User: The site on my target, an HPt domain-containing protein, is mostly helical, with a small nonpolar patch set among acidic and basic side chains. How does an antibody Fv cover that patch while accommodating the charges around it?

The target is: MESFTVEIDIDLEDIVPGFLENRRNDIVDLESFYEKREYLELERIGHKVSGSSGGYGFHQLGKIAKAIELVAQEKKDDELSKLIDDFKSYVENVQVSFVKVG

The starting Fv is: VH: EVQLVQSGAEVKKPGSSVKVSCKASGYTFRSYRISWVRQAPGQGLEWMGEILPLIDYTYYAQKFQGRVTITADESTSTAYMELSSLRSEDTAVYYCARSNGSDPYALAYWGQGTLVTVSS VL: NFMLTQPHSVSESPGKTVTISCTRSSGSYSSNKFQWYQQRPGSAPTTVIYRNDKRFSGVPDRFSGSIDSSSNSASLTISGLKTEDEADYYCQSYDSGFSALVFGGGTKLTVL

The two are predicted to dock like this:
């Protein structure tokens, strides 16, 4: 299992760990809501994470979350399942390197 | 009928890049994933990554992360795969393949393949 | 990540039945779906079986797929074997831990 590194502004050092912990909780919710076919809840998580991830520097996570939002609207179960796996894989394997911008 | 027509064979030097095209027809291009799969001589199939053109969503196999870029142009119904920092072990036939409907786990239609030879 | 193991080669006579196995090293994915592809020499792969046991359009019904979830394996069975069935056959599954399509090493089918 290989990890990858995202460089993030050191000014965000205090809040990035909490952001990532919330995404780990979102994995549990995504899996549960998918099992129950709660498409509006899947869409809500996708929207929330899509809107916030870029500001932290997690651009690919934002794209995955946007895909979840859009695919949930279409109720495409197999695509949703794969995108939730993509989300989980990203969150579980990302490592953060804090760097000074400027 | 669904067709995927790829660009012609290429010979490249180590350290350079290659960009292979895959022109799609016979379906709504933006609605289906296109994967790129390669096959080294005498070897099996290896998945490199995918694109869903509708939302410009890409996902790359970890082995190729940082070297592969997959793009799509909806106006020409064409997907592209660019592989950089080429080495001799990148010599392979490169295929594009479209998903089986909305099933993200299955490939249904395959391009004819593009031989990329990397030699010094 | 997991690997898909196939026999390197199998052979059988025309008219007989052959089974090609595909064994997964672990069950770490959210879907238990296997696909099978046929590749004739010098040609691109073509899809034979998707979602374990569904034949792709135009595939003869003598091709069938099955799974055995207790042994983490899939099988492609070709009955009434014909000489045109001589090809390489690849199984494929999905690794949810890495969100990746995984192919088996391929099986060369020889029809004697």

Advisor: Comparing mutants one at a time with the working design, the best so far, helps answer that. The structures and binding effects here all come from computation, with nothing measured at the bench. Numbering runs sequentially along each chain, and antibody residues carry a VH or VL label.

User: What does VH P104G do in CDR-H3?

Advisor: Computed binding goes down. VH Pro104 rests against the target's Asp78, Glu79 and Lys82. Glycine removes the ring and allows more backbone freedom, but this mutant cannot be placed reliably on the target, so the structural cause is uncertain. Proline stays.

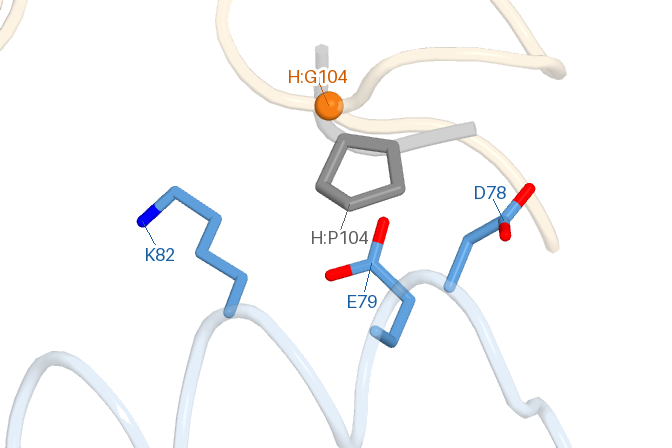
VH P104G is shown by target Asp78, Glu79 and Lys82, with the old side chain in gray, the new in orange and the target's residues in blue. Each close-up shows one of several predicted models, with close polar atoms joined by dashes; a bond that most other predictions lack is treated as absent in the text.

User: And VH Y57L, in CDR-H2?

Advisor: This mutant is a better predicted binder and becomes the working design. The tyrosine lies against target Lys63, Ile64, Ala67 and Leu83 and hydrogen-bonds to Asp86. Leucine gives up that bond and only grazes the rest of the patch, along with Gln60. Elsewhere, VH Leu54 replaces VH Ile55 against target Leu70, and VH Glu50 no longer sits near the similarly charged target Asp86. Less favorably, VH Arg33 meets the positive target Lys82, and VL Tyr94 loses its hydrogen bond to target Asp85. A smaller nonpolar side chain may let the loop settle better overall.

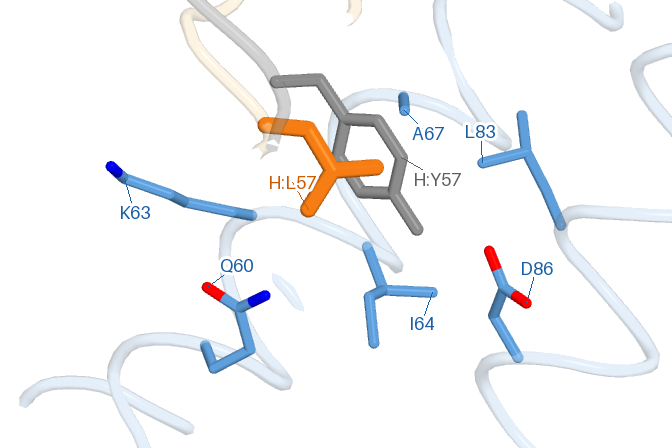
VH Y57L is shown with target Gln60, Lys63, Ile64, Ala67, Leu83 and Asp86.

User: How does VH Y105T fare in CDR-H3?

Advisor: Computed binding is about the same. Both side chains touch target Lys82, while only tyrosine hydrogen-bonds to target Asp85, which suggests that this bond adds little. The working design keeps tyrosine.

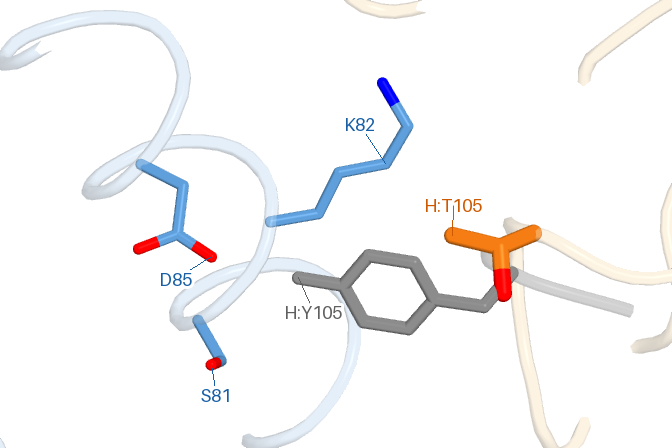
VH Y105T appears beside target Ser81, Lys82 and Asp85.

User: What about VH N100L in the same loop?

Advisor: It is predicted to be tolerated, with no clear gain, and is not kept. Neither asparagine nor leucine has a lasting contact with the target. A hydrogen bond from framework residue VH Gln62 to target Glu2 disappears at no evident cost.

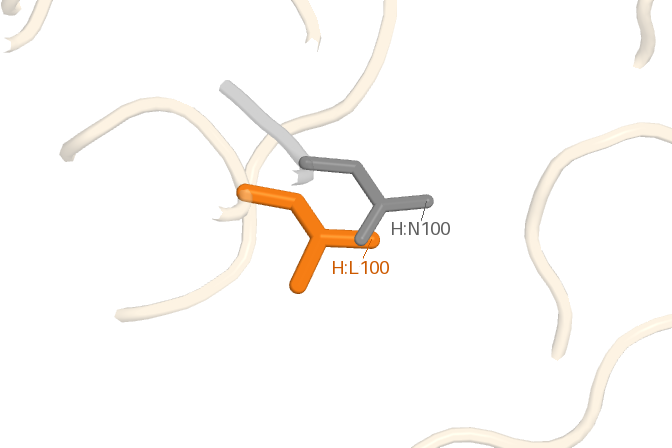
VH N100L is shown with no target residue near enough to draw.

User: What happens with VL S96R, in CDR-L3?

Advisor: Computed binding goes up, and the change is carried forward. Serine only brushes target Ser89. Arginine lies against target Asp85, forms a salt bridge with it, and makes a backbone hydrogen bond to target Ser89. Its long, positive side chain plausibly suits this acidic part of the helix, even though the bond from VH Gln62 to target Glu2 is lost here too.

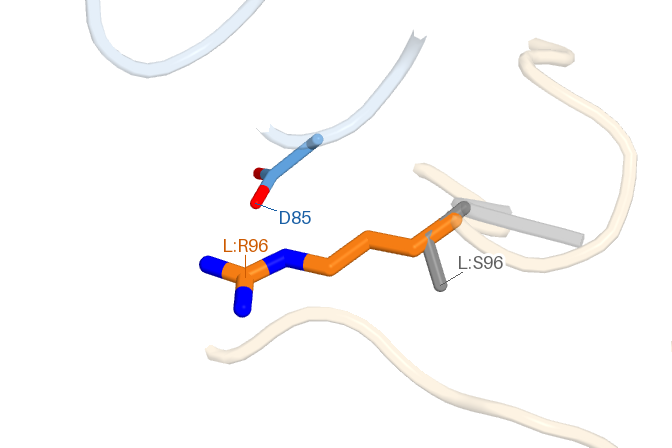
VL S96R is drawn next to target Asp85.

User: And VH Y59K, in CDR-H2?

Advisor: This is a far poorer predicted binder, so tyrosine stays. VH Tyr59 presses against target Asp86 and hydrogen-bonds to it, whereas lysine finds no stable partner. New contacts between VH Gln62 and target Glu2 do not compensate. The ring probably supplies a surface and a well-placed hydroxyl that a flexible chain cannot replace, even with a complementary charge.

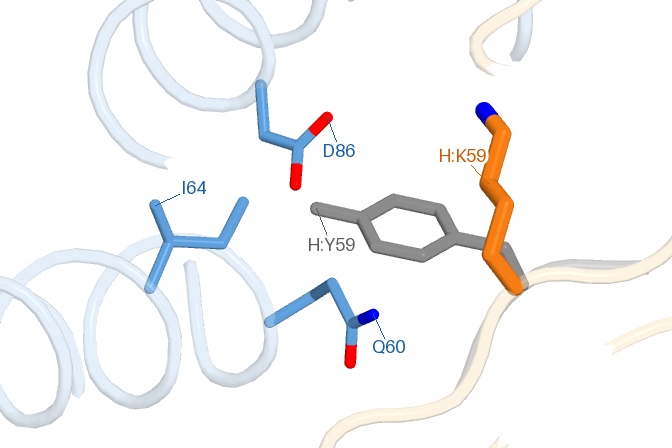
VH Y59K is shown with target Gln60, Ile64 and Asp86.

User: What does VH I55V do in that loop?

Advisor: Computed binding goes up sharply, and valine joins the working design. Isoleucine sits against target Lys63 and Ala67. Valine, one carbon smaller, keeps both and also meets Lys66, while VH Tyr105 loses its hydrogen bond to target Asp85. The shorter branch may nestle closer to the helix, though such modest contact differences do not fully explain so large a gain.

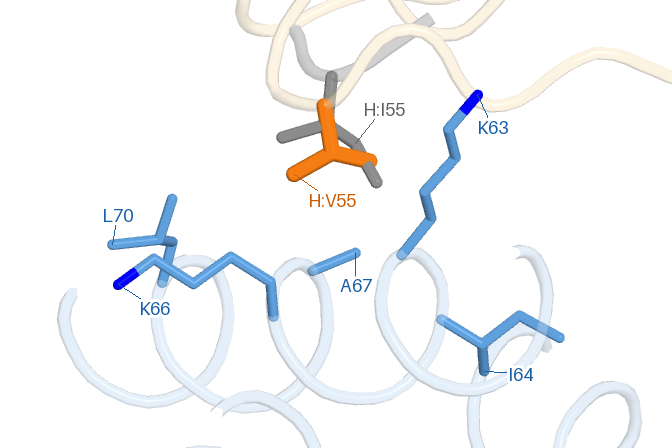
VH I55V appears among target Lys63, Ile64, Lys66, Ala67 and Leu70.

User: How does VH P104G behave in this working design?

Advisor: It is again predicted to be damaging and is left out. Where proline fits against target Asp78, Glu79 and Lys82, glycine makes only glancing contact. VH Tyr105 regains its bond to target Asp85, but the ring's surface, its rigidity or both seem to matter more.

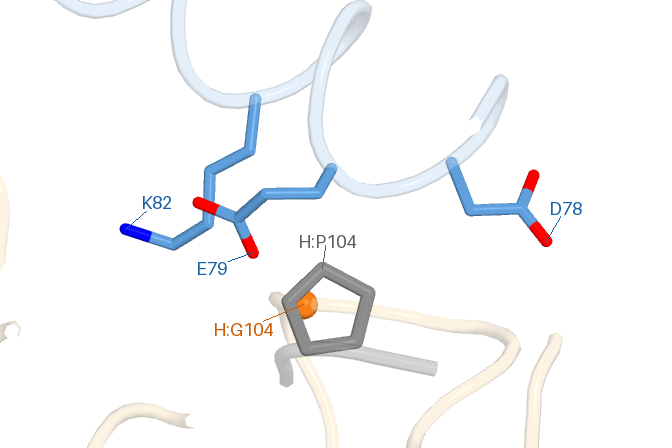
VH P104G is drawn with target Asp78, Glu79 and Lys82.

User: And VH P104Q?

Advisor: Computed binding goes down, so proline remains. Glutamine keeps the contact with target Glu79 but loses Asp78 and Lys82, and the bond from VH Tyr105 to target Asp85 again returns without rescuing it. Together with glycine, this suggests that a compact ring fits here better than a flexible residue, short or long.

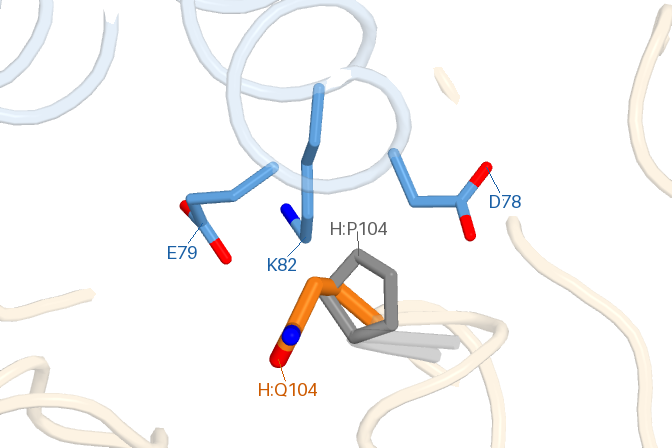
VH P104Q is shown near target Asp78, Glu79 and Lys82.

User: Back in CDR-H2, what about VH V55N?

Advisor: The mutant is a poorer predicted binder and is set aside. Asparagine still touches target Ala67 and hydrogen-bonds to the backbone of Lys63, but it lacks valine's close fit against Lys63 and Lys66. VH Leu57 shifts from target Gln60 to Lys63, and VH Ser31 gains a backbone hydrogen bond to target Lys76. Lysines have long hydrocarbon stems, and nonpolar contact with them may be worth more than the new bonds.

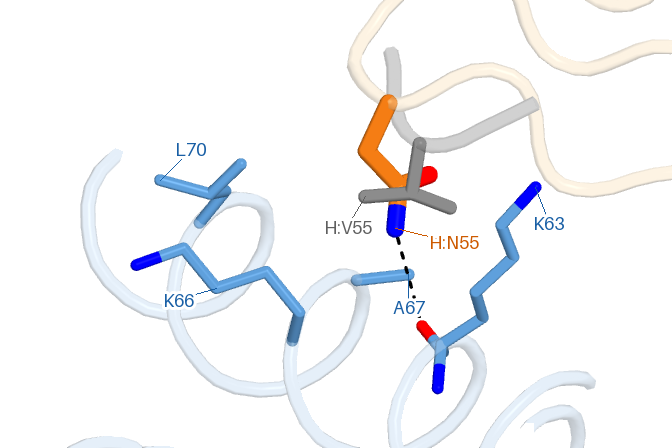
VH V55N appears with target Lys63, Lys66, Ala67 and Leu70.

User: What is the effect of VH L57F?

Advisor: It is predicted to be severely damaging, and leucine stays. In the working design, leucine contacts target Gln60 and Ile64. Phenylalanine keeps those and adds Lys63, while VH Gln62 and VH Tyr105 gain hydrogen bonds to target Glu2 and Asp85, respectively. However, VH Tyr59 loses its hold on target Asp86. Since tyrosine also trails leucine at VH position 57, an aromatic ring there may be too bulky for its neighbors to sit at their best.

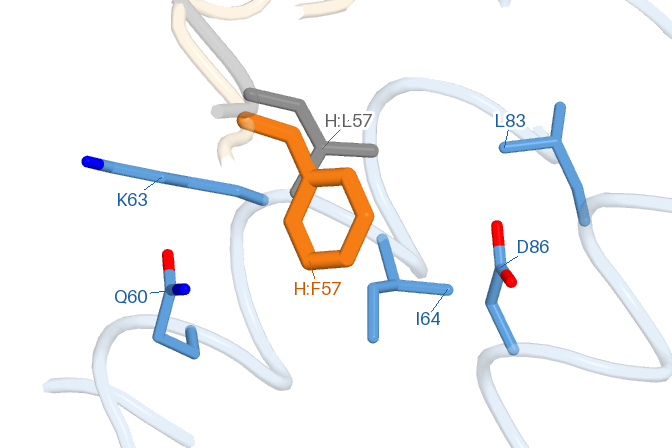
VH L57F is drawn among target Gln60, Lys63, Ile64, Leu83 and Asp86.

User: How about VH V55L?

Advisor: Computed binding goes down steeply, so the change is dropped. Leucine retains target Lys66 and Ala67 but loses Lys63, and VH Leu57 comes away from target Gln60. Being nonpolar is apparently not enough: leucine is longer than valine and branches farther from the backbone, which may displace the loop.

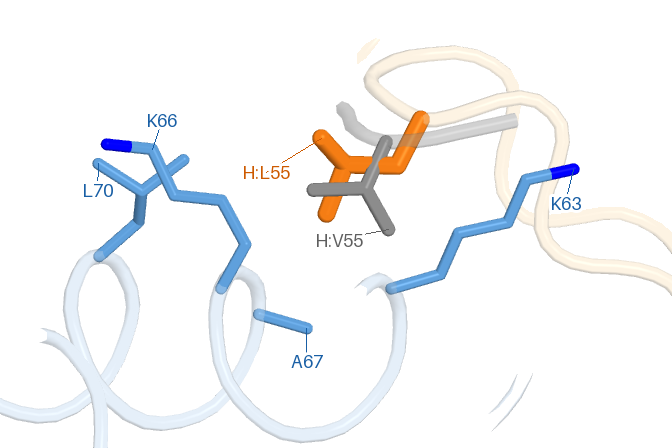
VH V55L is shown beside target Lys63, Lys66, Ala67 and Leu70.

User: And VH V55Q?

Advisor: It is a much poorer predicted binder, and valine is retained. Glutamine likewise touches target Lys66 and Ala67 without Lys63, and the backbone hydrogen bond from VH Asp56 to target Lys63 is lost. Isoleucine, leucine and glutamine all fall far behind valine, and the shorter asparagine less so. Size therefore seems to matter most here, with polarity or shape a further factor.

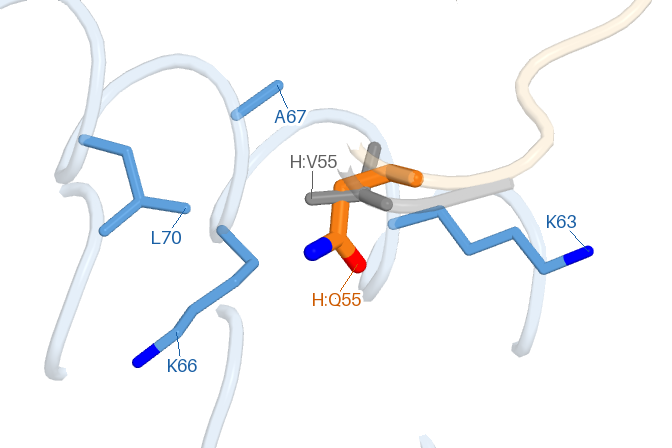
VH V55Q appears next to target Lys63, Lys66, Ala67 and Leu70.

User: What does VH Y32W do in CDR-H1?

Advisor: Computed binding hardly moves, and tyrosine stays. It has no persistent target contact, and the larger tryptophan only skims target Lys76, suggesting a peripheral position. A hydrogen bond appears between the backbones of VL Gly97 and target Glu2, without evident benefit.

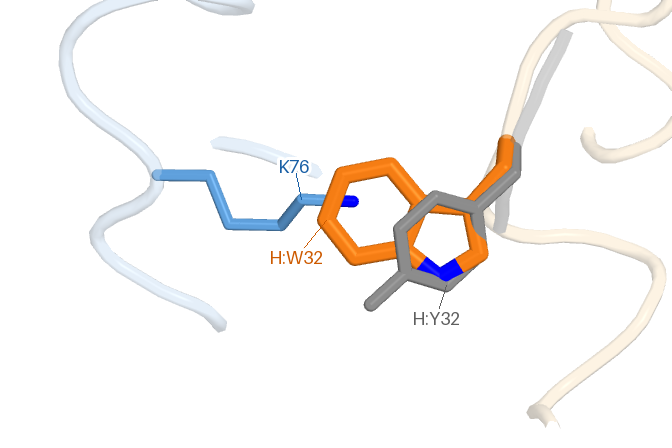
VH Y32W is drawn with target Lys76.

User: And VL R51Q, in CDR-L2?

Advisor: The change is predicted to be tolerated but brings no gain, so it is not adopted. Arginine forms a salt bridge with target Asp78, whereas glutamine makes no sustained contact. The backbone bond between VL Gly97 and target Glu2 appears here as well. It may offset the loss, or the bridge may barely repay the cost of taking its charges out of water; the contacts do not settle which.

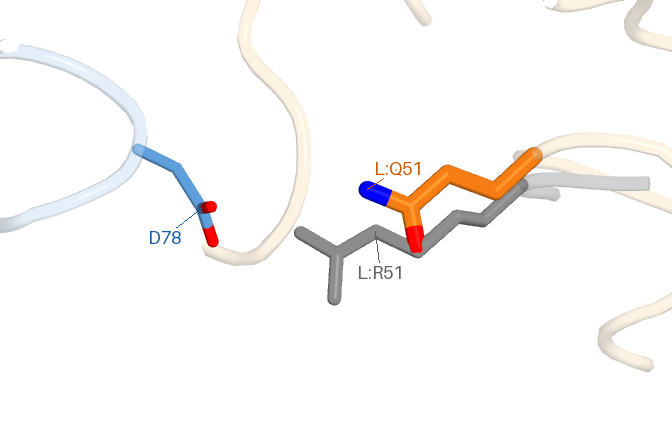
VL R51Q is shown by target Asp78.

User: Which design ranks highest overall?

Advisor: The one carrying VH Y57L + VH I55V + VL S96R. It is a far better predicted binder than the start, and its interface is modelled with confidence.

Its sequence is: VH: EVQLVQSGAEVKKPGSSVKVSCKASGYTFRSYRISWVRQAPGQGLEWMGEILPLVDLTYYAQKFQGRVTITADESTSTAYMELSSLRSEDTAVYYCARSNGSDPYALAYWGQGTLVTVSS VL: NFMLTQPHSVSESPGKTVTISCTRSSGSYSSNKFQWYQQRPGSAPTTVIYRNDKRFSGVPDRFSGSIDSSSNSASLTISGLKTEDEADYYCQSYDRGFSALVFGGGTKLTVL

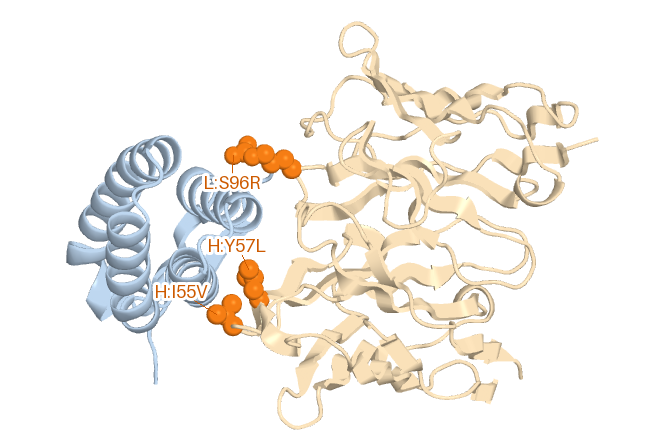
The whole final complex is shown with the target in pale blue, the binder in pale orange and the side chains that differ from the start as orange spheres.

User: So what does this target want from a binder?

Advisor: The predictions favor compact aliphatic side chains in CDR-H2: VH Val55 against target Lys63, Lys66 and Ala67, and VH Leu57 against target Gln60 and Ile64. Along the more acidic stretch, they favor rings, with VH Tyr59 hydrogen-bonded to target Asp86 and VH Pro104 resting on target Asp78, Glu79 and Lys82. Arginine is preferred to serine at VL position 96, although its salt bridge to target Asp85 is not among the final model's steady contacts. VH Arg33 pairs with target Glu79 and VH Leu54 covers target Leu70, but no mutant tests their worth.

VH positions 32, 100 and 105 and VL position 51 accept the replacements tried with little predicted effect. The predictions argue against larger or polar residues at VH 55, aromatic rings at VH 57, lysine in place of VH Tyr59, and flexible replacements for VH Pro104. Even on this heavily charged surface, they mostly favor a close fit over an extra hydrogen bond.